# A nanobody against a Telluribacter LytTR domain

The target, a LytTR family transcriptional regulator DNA-binding domain-containing protein from Telluribacter sp., has this sequence: MRLLNQRHEATLVYIGSFTSIIPQEVIRLEAQRNYTLVYQANGRQLLVSRTLKVVEEALQVHIPLLRISRKEAINLMHVQKHLEDGDLLLHDQSRVTPSRRKVKTVKWHLLRKQLYH

The starting binder, a 121-residue nanobody (VHH), has this sequence: QVQLVESGGGLVQAGGSLRLSCAASGFTGLVWRMEWYRQAPGKEREGVAAIGLVGHGTRYADSVKGRFTISRDNAKNTVYLQMNSLKPEDTAVYYCNVAELLPGGSNVDYWGQGTQVTVSA

Predicted starting complex, target first:
Amino acid sequence: MRLLNQRHEATLVYIGSFTSIIPQEVIRLEAQRNYTLVYQANGRQLLVSRTLKVVEEALQVHIPLLRISRKEAINLMHVQKHLEDGDLLLHDQSRVTPSRRKVKTVKWHLLRKQLYH
Amino acid sequence: QVQLVESGGGLVQAGGSLRLSCAASGFTGLVWRMEWYRQAPGKEREGVAAIGLVGHGTRYADSVKGRFTISRDNAKNTVYLQMNSLKPEDTAVYYCNVAELLPGGSNVDYWGQGTQVTVSA
């Protein structure tokens, strides 16, 4: 009998700059001009020579990645708390702020679906 | 309780088209990834197409690129597979798989019962 979704378990995904990562380790992505900074659960950061959009597209089917601003996307598996001021606290204790345009989208995914109350 | 219901399978001649649907219900968390898998007799189940939380994040098996299109309707929690230019090699039972993000960040996958697609020469 086949176990749960083997395809996504501990799979390495190429994201550019000769770098492959385990998608579940990704906490958030931050745009840096034409590069993307990848924050990982192990505390390591990777800078890849691909835009946020390209890295996001590579990871989108492996983790629940949500764009919260022009410069930032987060892995919803690593959101610890949706704070009263609208910020998100992540499991590595970093704190991120959705853009005003994205506040409703974040609220829809986190609060209306009853993930965090 | 969570239910996945596939539909749209059937018998079709090579070169024809079918559209599969998978309606998902009973979730308490966020449905973020929806996928189609297939299994032909005597073969291992293989991934066919996947779509993430935002409808632009798609992935396809090489054997179906350009012929199959995955899409989703988030209001209905339904995923679709438009299958064009069907070949006898596409004959299989097609299964949907749905990923749910639960409160606290846990992920759970669910499988449908499958729908038969048969492509005759």

The site centers on the target's V61, H62, I63 and P64, where a helix runs into a loop. The binder's W32 lies against this stretch, and its R33 hydrogen-bonds to the backbone of target V61. Nearby, binder L101 packs on the target's hydrophobic P64, L76, M77 and L115, while binder N107 meets target M77. Toward the edges, binder L30 reaches target K113 and L115, binder L53 reaches target L66 and H109, and binder E35 pairs with target R7 and H8.

All structures and outcomes here are computed, with each effect drawn from comparing modelled interfaces, and none is measured. Substitutions are always in the binder, and both chains are numbered sequentially, with no antibody numbering scheme.

## 1. P103->I

P103, in CDR3, only grazes the target's Q114 and L115. If the binder is edited by P103->I, it is predicted to bind the target less strongly, so proline stays.

Isoleucine packs on target K113 and Q114, and binder L101 also reaches K113. However, binder W32 loses target V61, and binder L30 loses target L115. Proline may hold the loop in a shape that matters more than these new peripheral contacts.

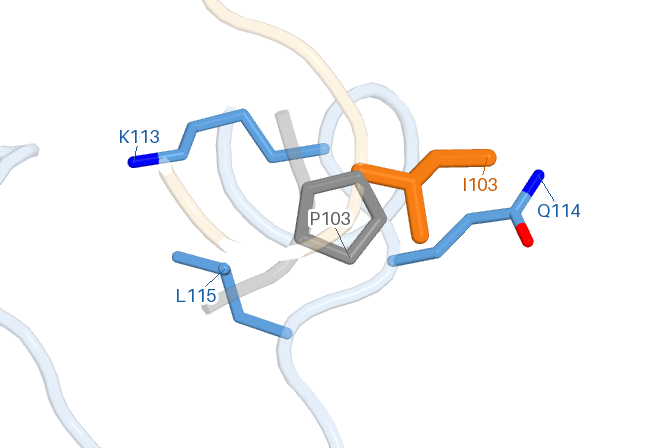
P103->I beside target K113, Q114 and L115, with the old side chain gray, the new one orange and the target's residues blue. Dashes in these pictures mark polar contacts in a single prediction; the discussion ignores those that don't recur across predictions.

## 2. I51->G

I51, in CDR2, has only a glancing contact with the target's V61. The I51->G mutant should bind the target less avidly than the running best, and it is dropped.

Glycine makes no lasting contact, and the binder moves. Its R33 loses both target H8 and the hydrogen bond to the V61 backbone, and its L30 leaves target L115. Position 51 usually points into a nanobody's own core, so isoleucine probably supports the residues that do the binding.

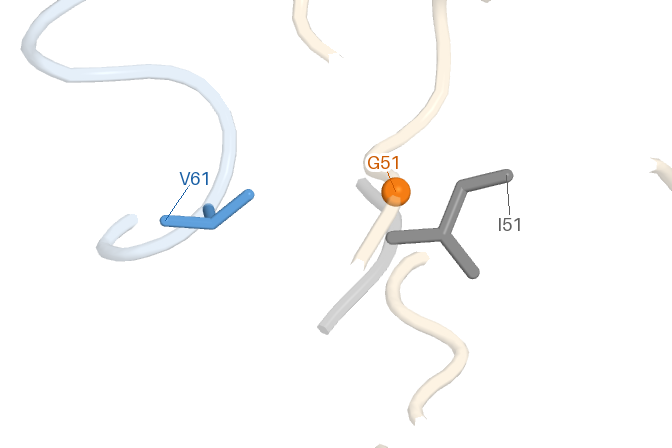
I51->G, shown with target V61.

## 3. E46->F

E46 is a framework residue with no consistent target contact. For the E46->F variant, the modelled interface binds about as well as before, and glutamate is retained.

Phenylalanine does not engage the target either, which likely explains why so large a chemical change matters so little. Elsewhere, binder Y37 picks up target R7 and binder L101 picks up target K113, while binder L30 releases target L115.

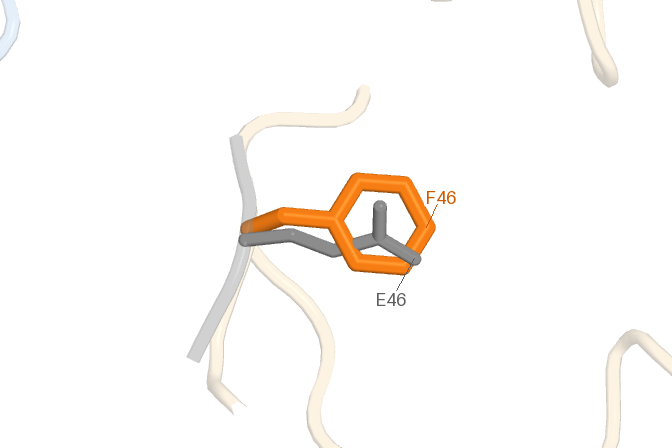
E46->F, with no target residue close enough to draw.

## 4. L102->G

L102, in CDR3, brushes the target's L115. In the L102->G variant, the binder's predicted hold on the target is essentially unchanged, and the running best stands.

Glycine just reaches target K113 in an altered pose. Binder T28 gains a backbone hydrogen bond to target Q114, and binder L30 trades target L115 for packing and a backbone-to-backbone hydrogen bond with R112. Either leucine contributes little, or these new contacts make up for it.

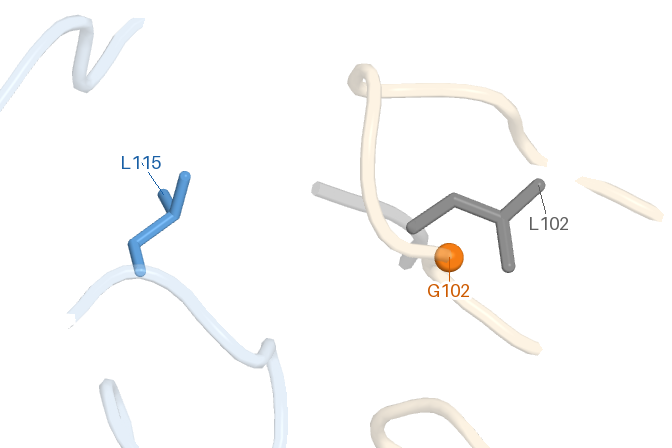
L102->G, shown with target L115.

## 5. G104->V

G104, further along CDR3, makes faint contact with the target's L115. Against the target, the G104->V variant is computed to perform on par with the running best, so it is not adopted.

Valine finds no stable partner. The binder repositions, with its P103 now against target K113 and Q114, its L30 off target L115 and its R33 off target H8. The position appears to have room for a side chain but little for it to touch.

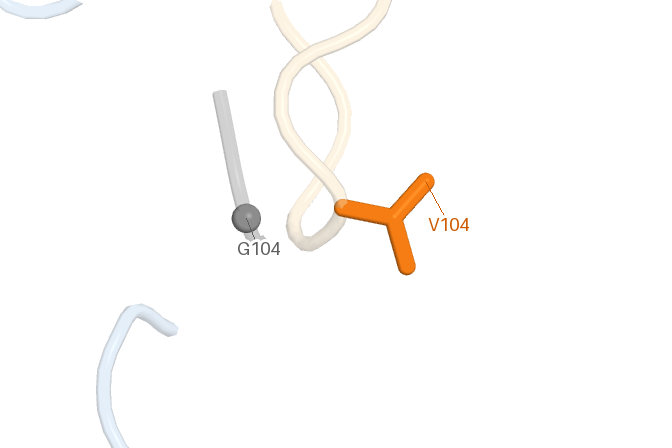
G104->V, with no target residue near enough to show.

## 6. G105->T

G105, in CDR3, sits at the edge of the target's M77. Once G105->T is in the sequence, affinity is expected to be lower, and glycine is kept.

This variant has no reliably predicted pose, so its contacts cannot explain the result. One possibility is that the loop needs a backbone conformation that is easy for glycine and awkward for beta-branched threonine.

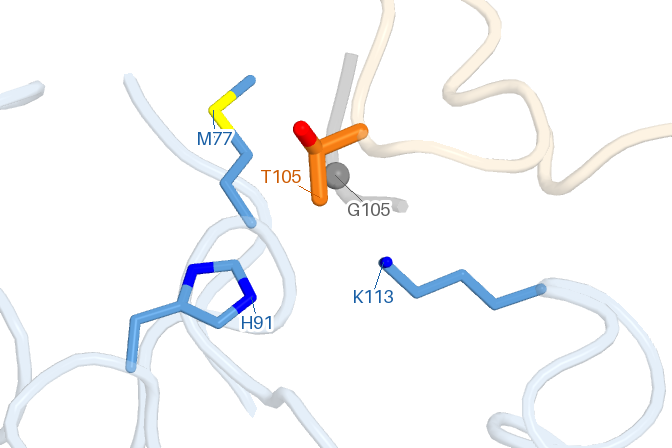
G105->T, shown with target M77, H91 and K113.

## 7. D109->G

D109, near the end of CDR3, lightly touches the target's L4 and N5. If the binder is edited by D109->G, it is predicted to bind about as strongly, and the substitution is set aside.

The pose changes, leaving glycine in marginal contact with target L4 and Q6. Aspartate and its negative charge seem to offer little net benefit here.

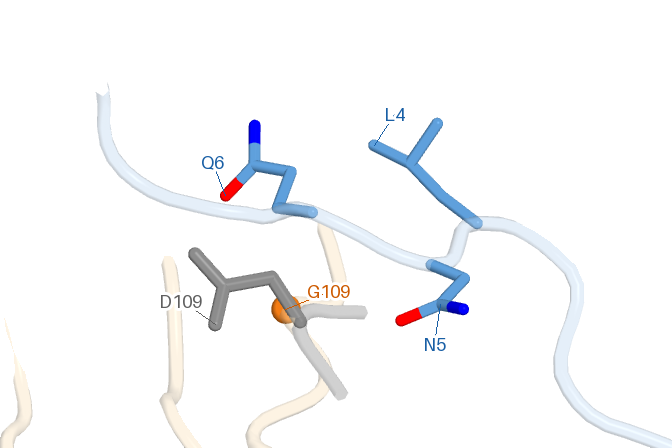
D109->G, shown with target L4, N5 and Q6.

## 8. D109->T

The same aspartate, skimming the target's L4 and N5, now becomes threonine. The D109->T mutant should bind the target more avidly than the running best, and it takes that place.

Threonine hydrogen-bonds to target Q6. As the binder resettles, its W111 packs on target L3, while its L30 loses target L115 and its L53 loses target H109. Glycine also removed the charge without a gain, so the benefit probably comes from what threonine adds: a compact polar side chain suited to the glutamine's amide.

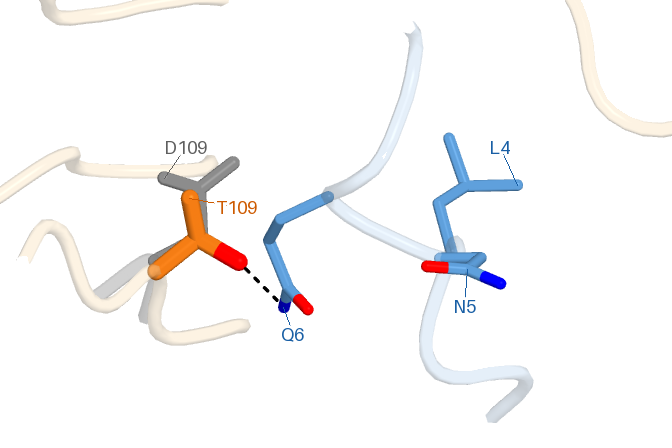
D109->T, shown with target L4, N5 and Q6.

## 9. L101->W

In the running best, which now carries T109, the CDR3 residue L101 rests on the target's L76 and M77. For the L101->W variant, the interface is predicted to bind worse, so leucine remains.

Tryptophan keeps target M77 but not L76, and binder W32 and N107 both lose M77. The broad, rigid ring probably crowds its neighbors off a hydrophobic patch that the smaller leucine shares with them.

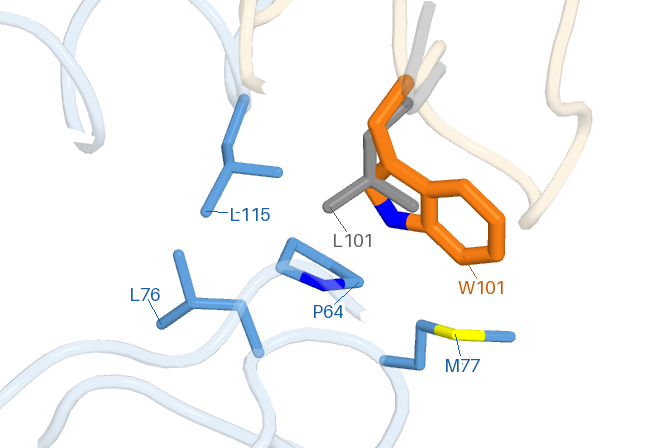
L101->W, shown with target P64, L76, M77 and L115.

## 10. G105->V

G105 still makes only slight contact with the target's M77. In the G105->V variant, the binder's modelled hold on the target is weaker, and glycine stays.

Valine does pack on target M77, but binder W111 loses target L3. Both polar threonine and nonpolar valine fare worse here, which suggests that their shared branched shape, or any added bulk, strains the loop.

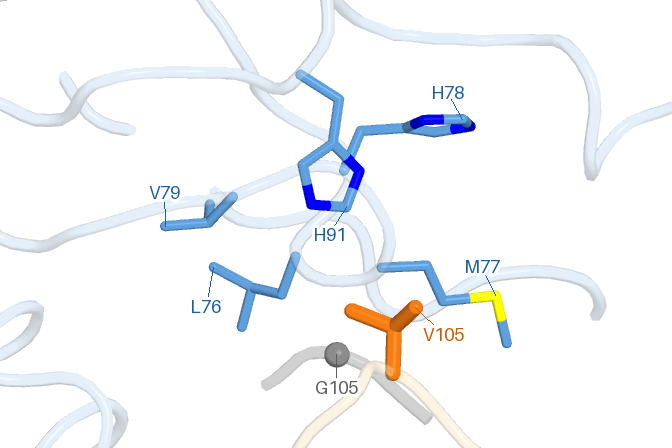
G105->V, shown with target L76, M77, H78, V79 and H91.

## 11. G104->D

In the running best, G104 of CDR3 has no persistent contact with the target. Against the target, the G104->D variant is predicted to perform much like the running best, and it is not carried forward.

Aspartate also stays clear of the target. Like valine before it, it probably faces solvent, where its chemistry has little bearing on the interface.

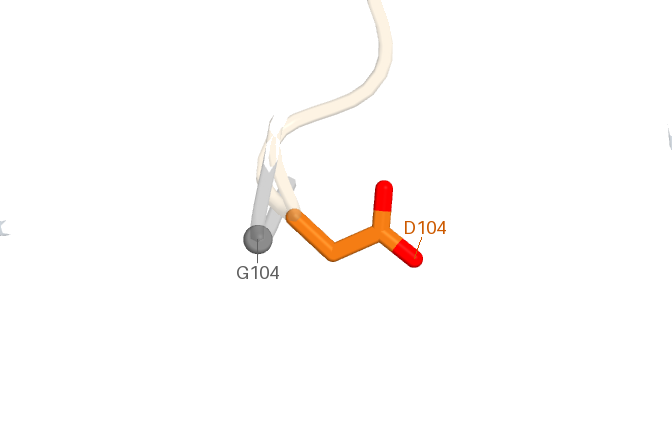
G104->D, with no target residue within drawing range.

## 12. G52->L

G52, in CDR2, lies just within reach of the target's Q60 and V61. Once G52->L is in the sequence, predicted affinity is far higher, and this design, with L52 and T109, becomes the running best.

Leucine packs on target Q60, and in the new pose binder V54 settles onto target L66 and L76. Binder W32 gives up target M77, binder A50 leaves target V61, and binder W111 leaves target L3. Leucine likely fills space beside the helix, where the glutamine's methylene groups offer a nonpolar surface. Some of the gain may come from seating V54 on the target's leucines.

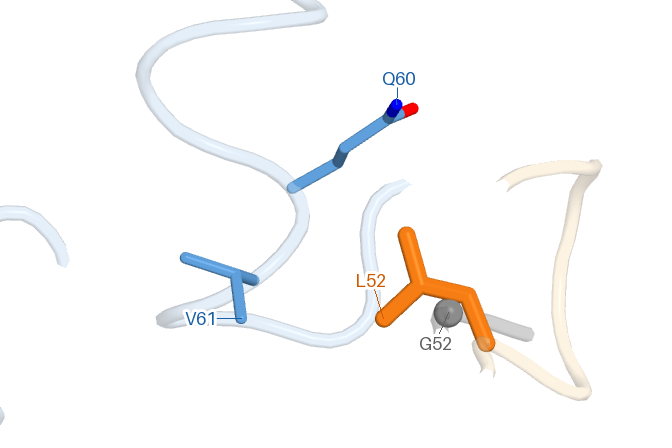
G52->L, shown with target Q60 and V61.

## 13. G55->S

G55, also in CDR2, grazes the target's L66. If the binder is edited by G55->S, it is expected to bind about as strongly, so the running best is unchanged.

Serine lies against target Q60. Binder L52 already covers that residue, which may leave little for a small polar side chain to add.

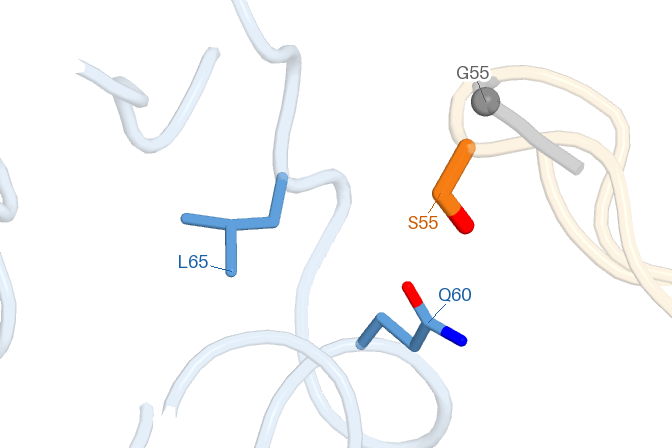
G55->S, shown with target Q60 and L65.

## 14. L30->K

L30, in CDR1, now sits loosely among the target's L76, H109, R112 and K113. The L30->K mutant should bind the target less avidly than the running best, and leucine is retained.

Lysine packs on and hydrogen-bonds to target H109, and the binder shifts so that its V54 meets target P64. These added contacts do not account for the decline. A plausible cause is the positive charge placed near the target's R112 and K113.

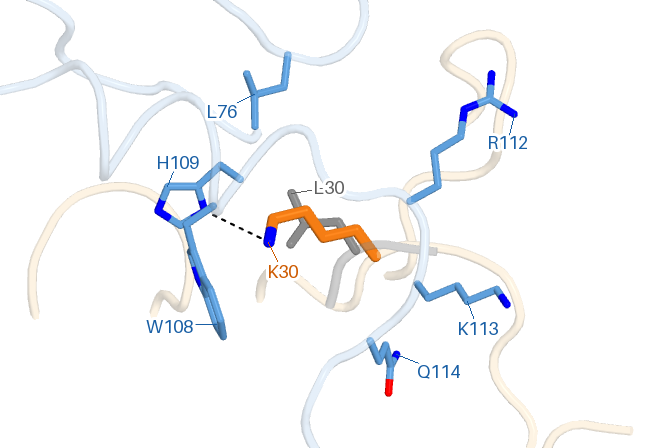
L30->K, shown with target L76, W108, H109, R112, K113 and Q114.

## 15. A49->P

A49, in the framework just before CDR2, has no regular contact with the target. For the A49->P variant, the computed interface binds worse, so alanine stays.

Proline makes no steady contact either, yet the pose changes. It lacks a backbone NH and fits poorly within a beta strand, so it may distort the support for CDR2.

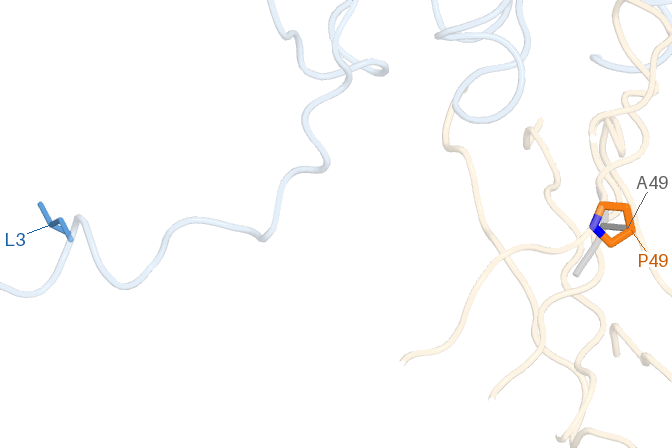
A49->P, shown with target L3.

## 16. G29->L

G29, in CDR1, has no sustained contact with the target. In the G29->L variant, the binder's predicted hold on the target is weaker, and the substitution is discarded.

Leucine packs on target K113 and L115, and the binder is displaced. The contacts alone give no reason for the loss, though the loop may depend on glycine's flexibility.

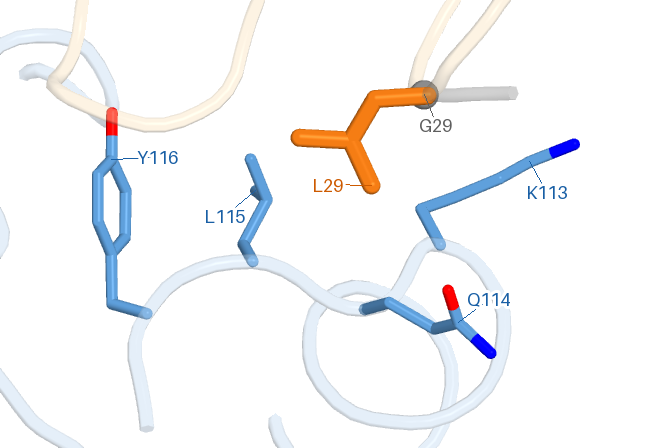
G29->L, shown with target K113, Q114, L115 and Y116.

## The resulting design

The best design overall carries G52->L/D109->T. It is predicted to bind far better than the starting nanobody, and its interface is modelled with confidence.

Its sequence is: QVQLVESGGGLVQAGGSLRLSCAASGFTGLVWRMEWYRQAPGKEREGVAAILLVGHGTRYADSVKGRFTISRDNAKNTVYLQMNSLKPEDTAVYYCNVAELLPGGSNVTYWGQGTQVTVSA

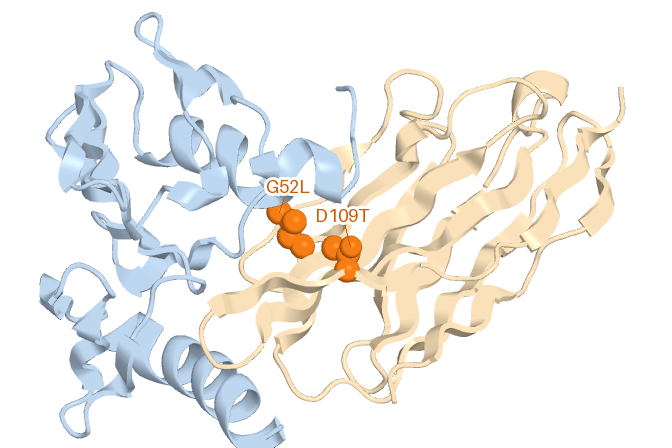
The whole final complex, with the target pale blue, the binder pale orange and the side chains that differ from the start as orange spheres.

## What this target wants from a binder

The predictions favor a largely nonpolar interface secured by hydrogen bonds to the target's backbone. Binder W32 lays its aromatic ring across target V61 to P64, while binder R33 and R59 bond to the backbones of target V61 and E57. None of these binder residues is substituted here, so their roles rest on modelled contacts alone.

Around that center, aliphatic side chains are favored. Binder L52 against target Q60 gives the largest predicted gain, and binder V54 covers target L66, L76 and H109. Binder L101 fits target L76 and M77, with binder N107 alongside on M77. At binder position 109, threonine is preferred to aspartate or glycine, although its hydrogen bond to target Q6 is not among the final model's main contacts.

The predictions argue against tryptophan at binder position 101 and lysine at position 30, next to the target's basic R112 and K113. They also favor keeping the binder's G29, A49, I51, P103 and G105, which touch little but probably shape its loops. Binder positions 46, 55, 102 and 104 accept the substitutions tried without clear benefit. Extra contacts near target K113 to L115 bring no predicted gain in any round, so the models favor a close fit from Q60 to P64 and over L66, L76 and M77.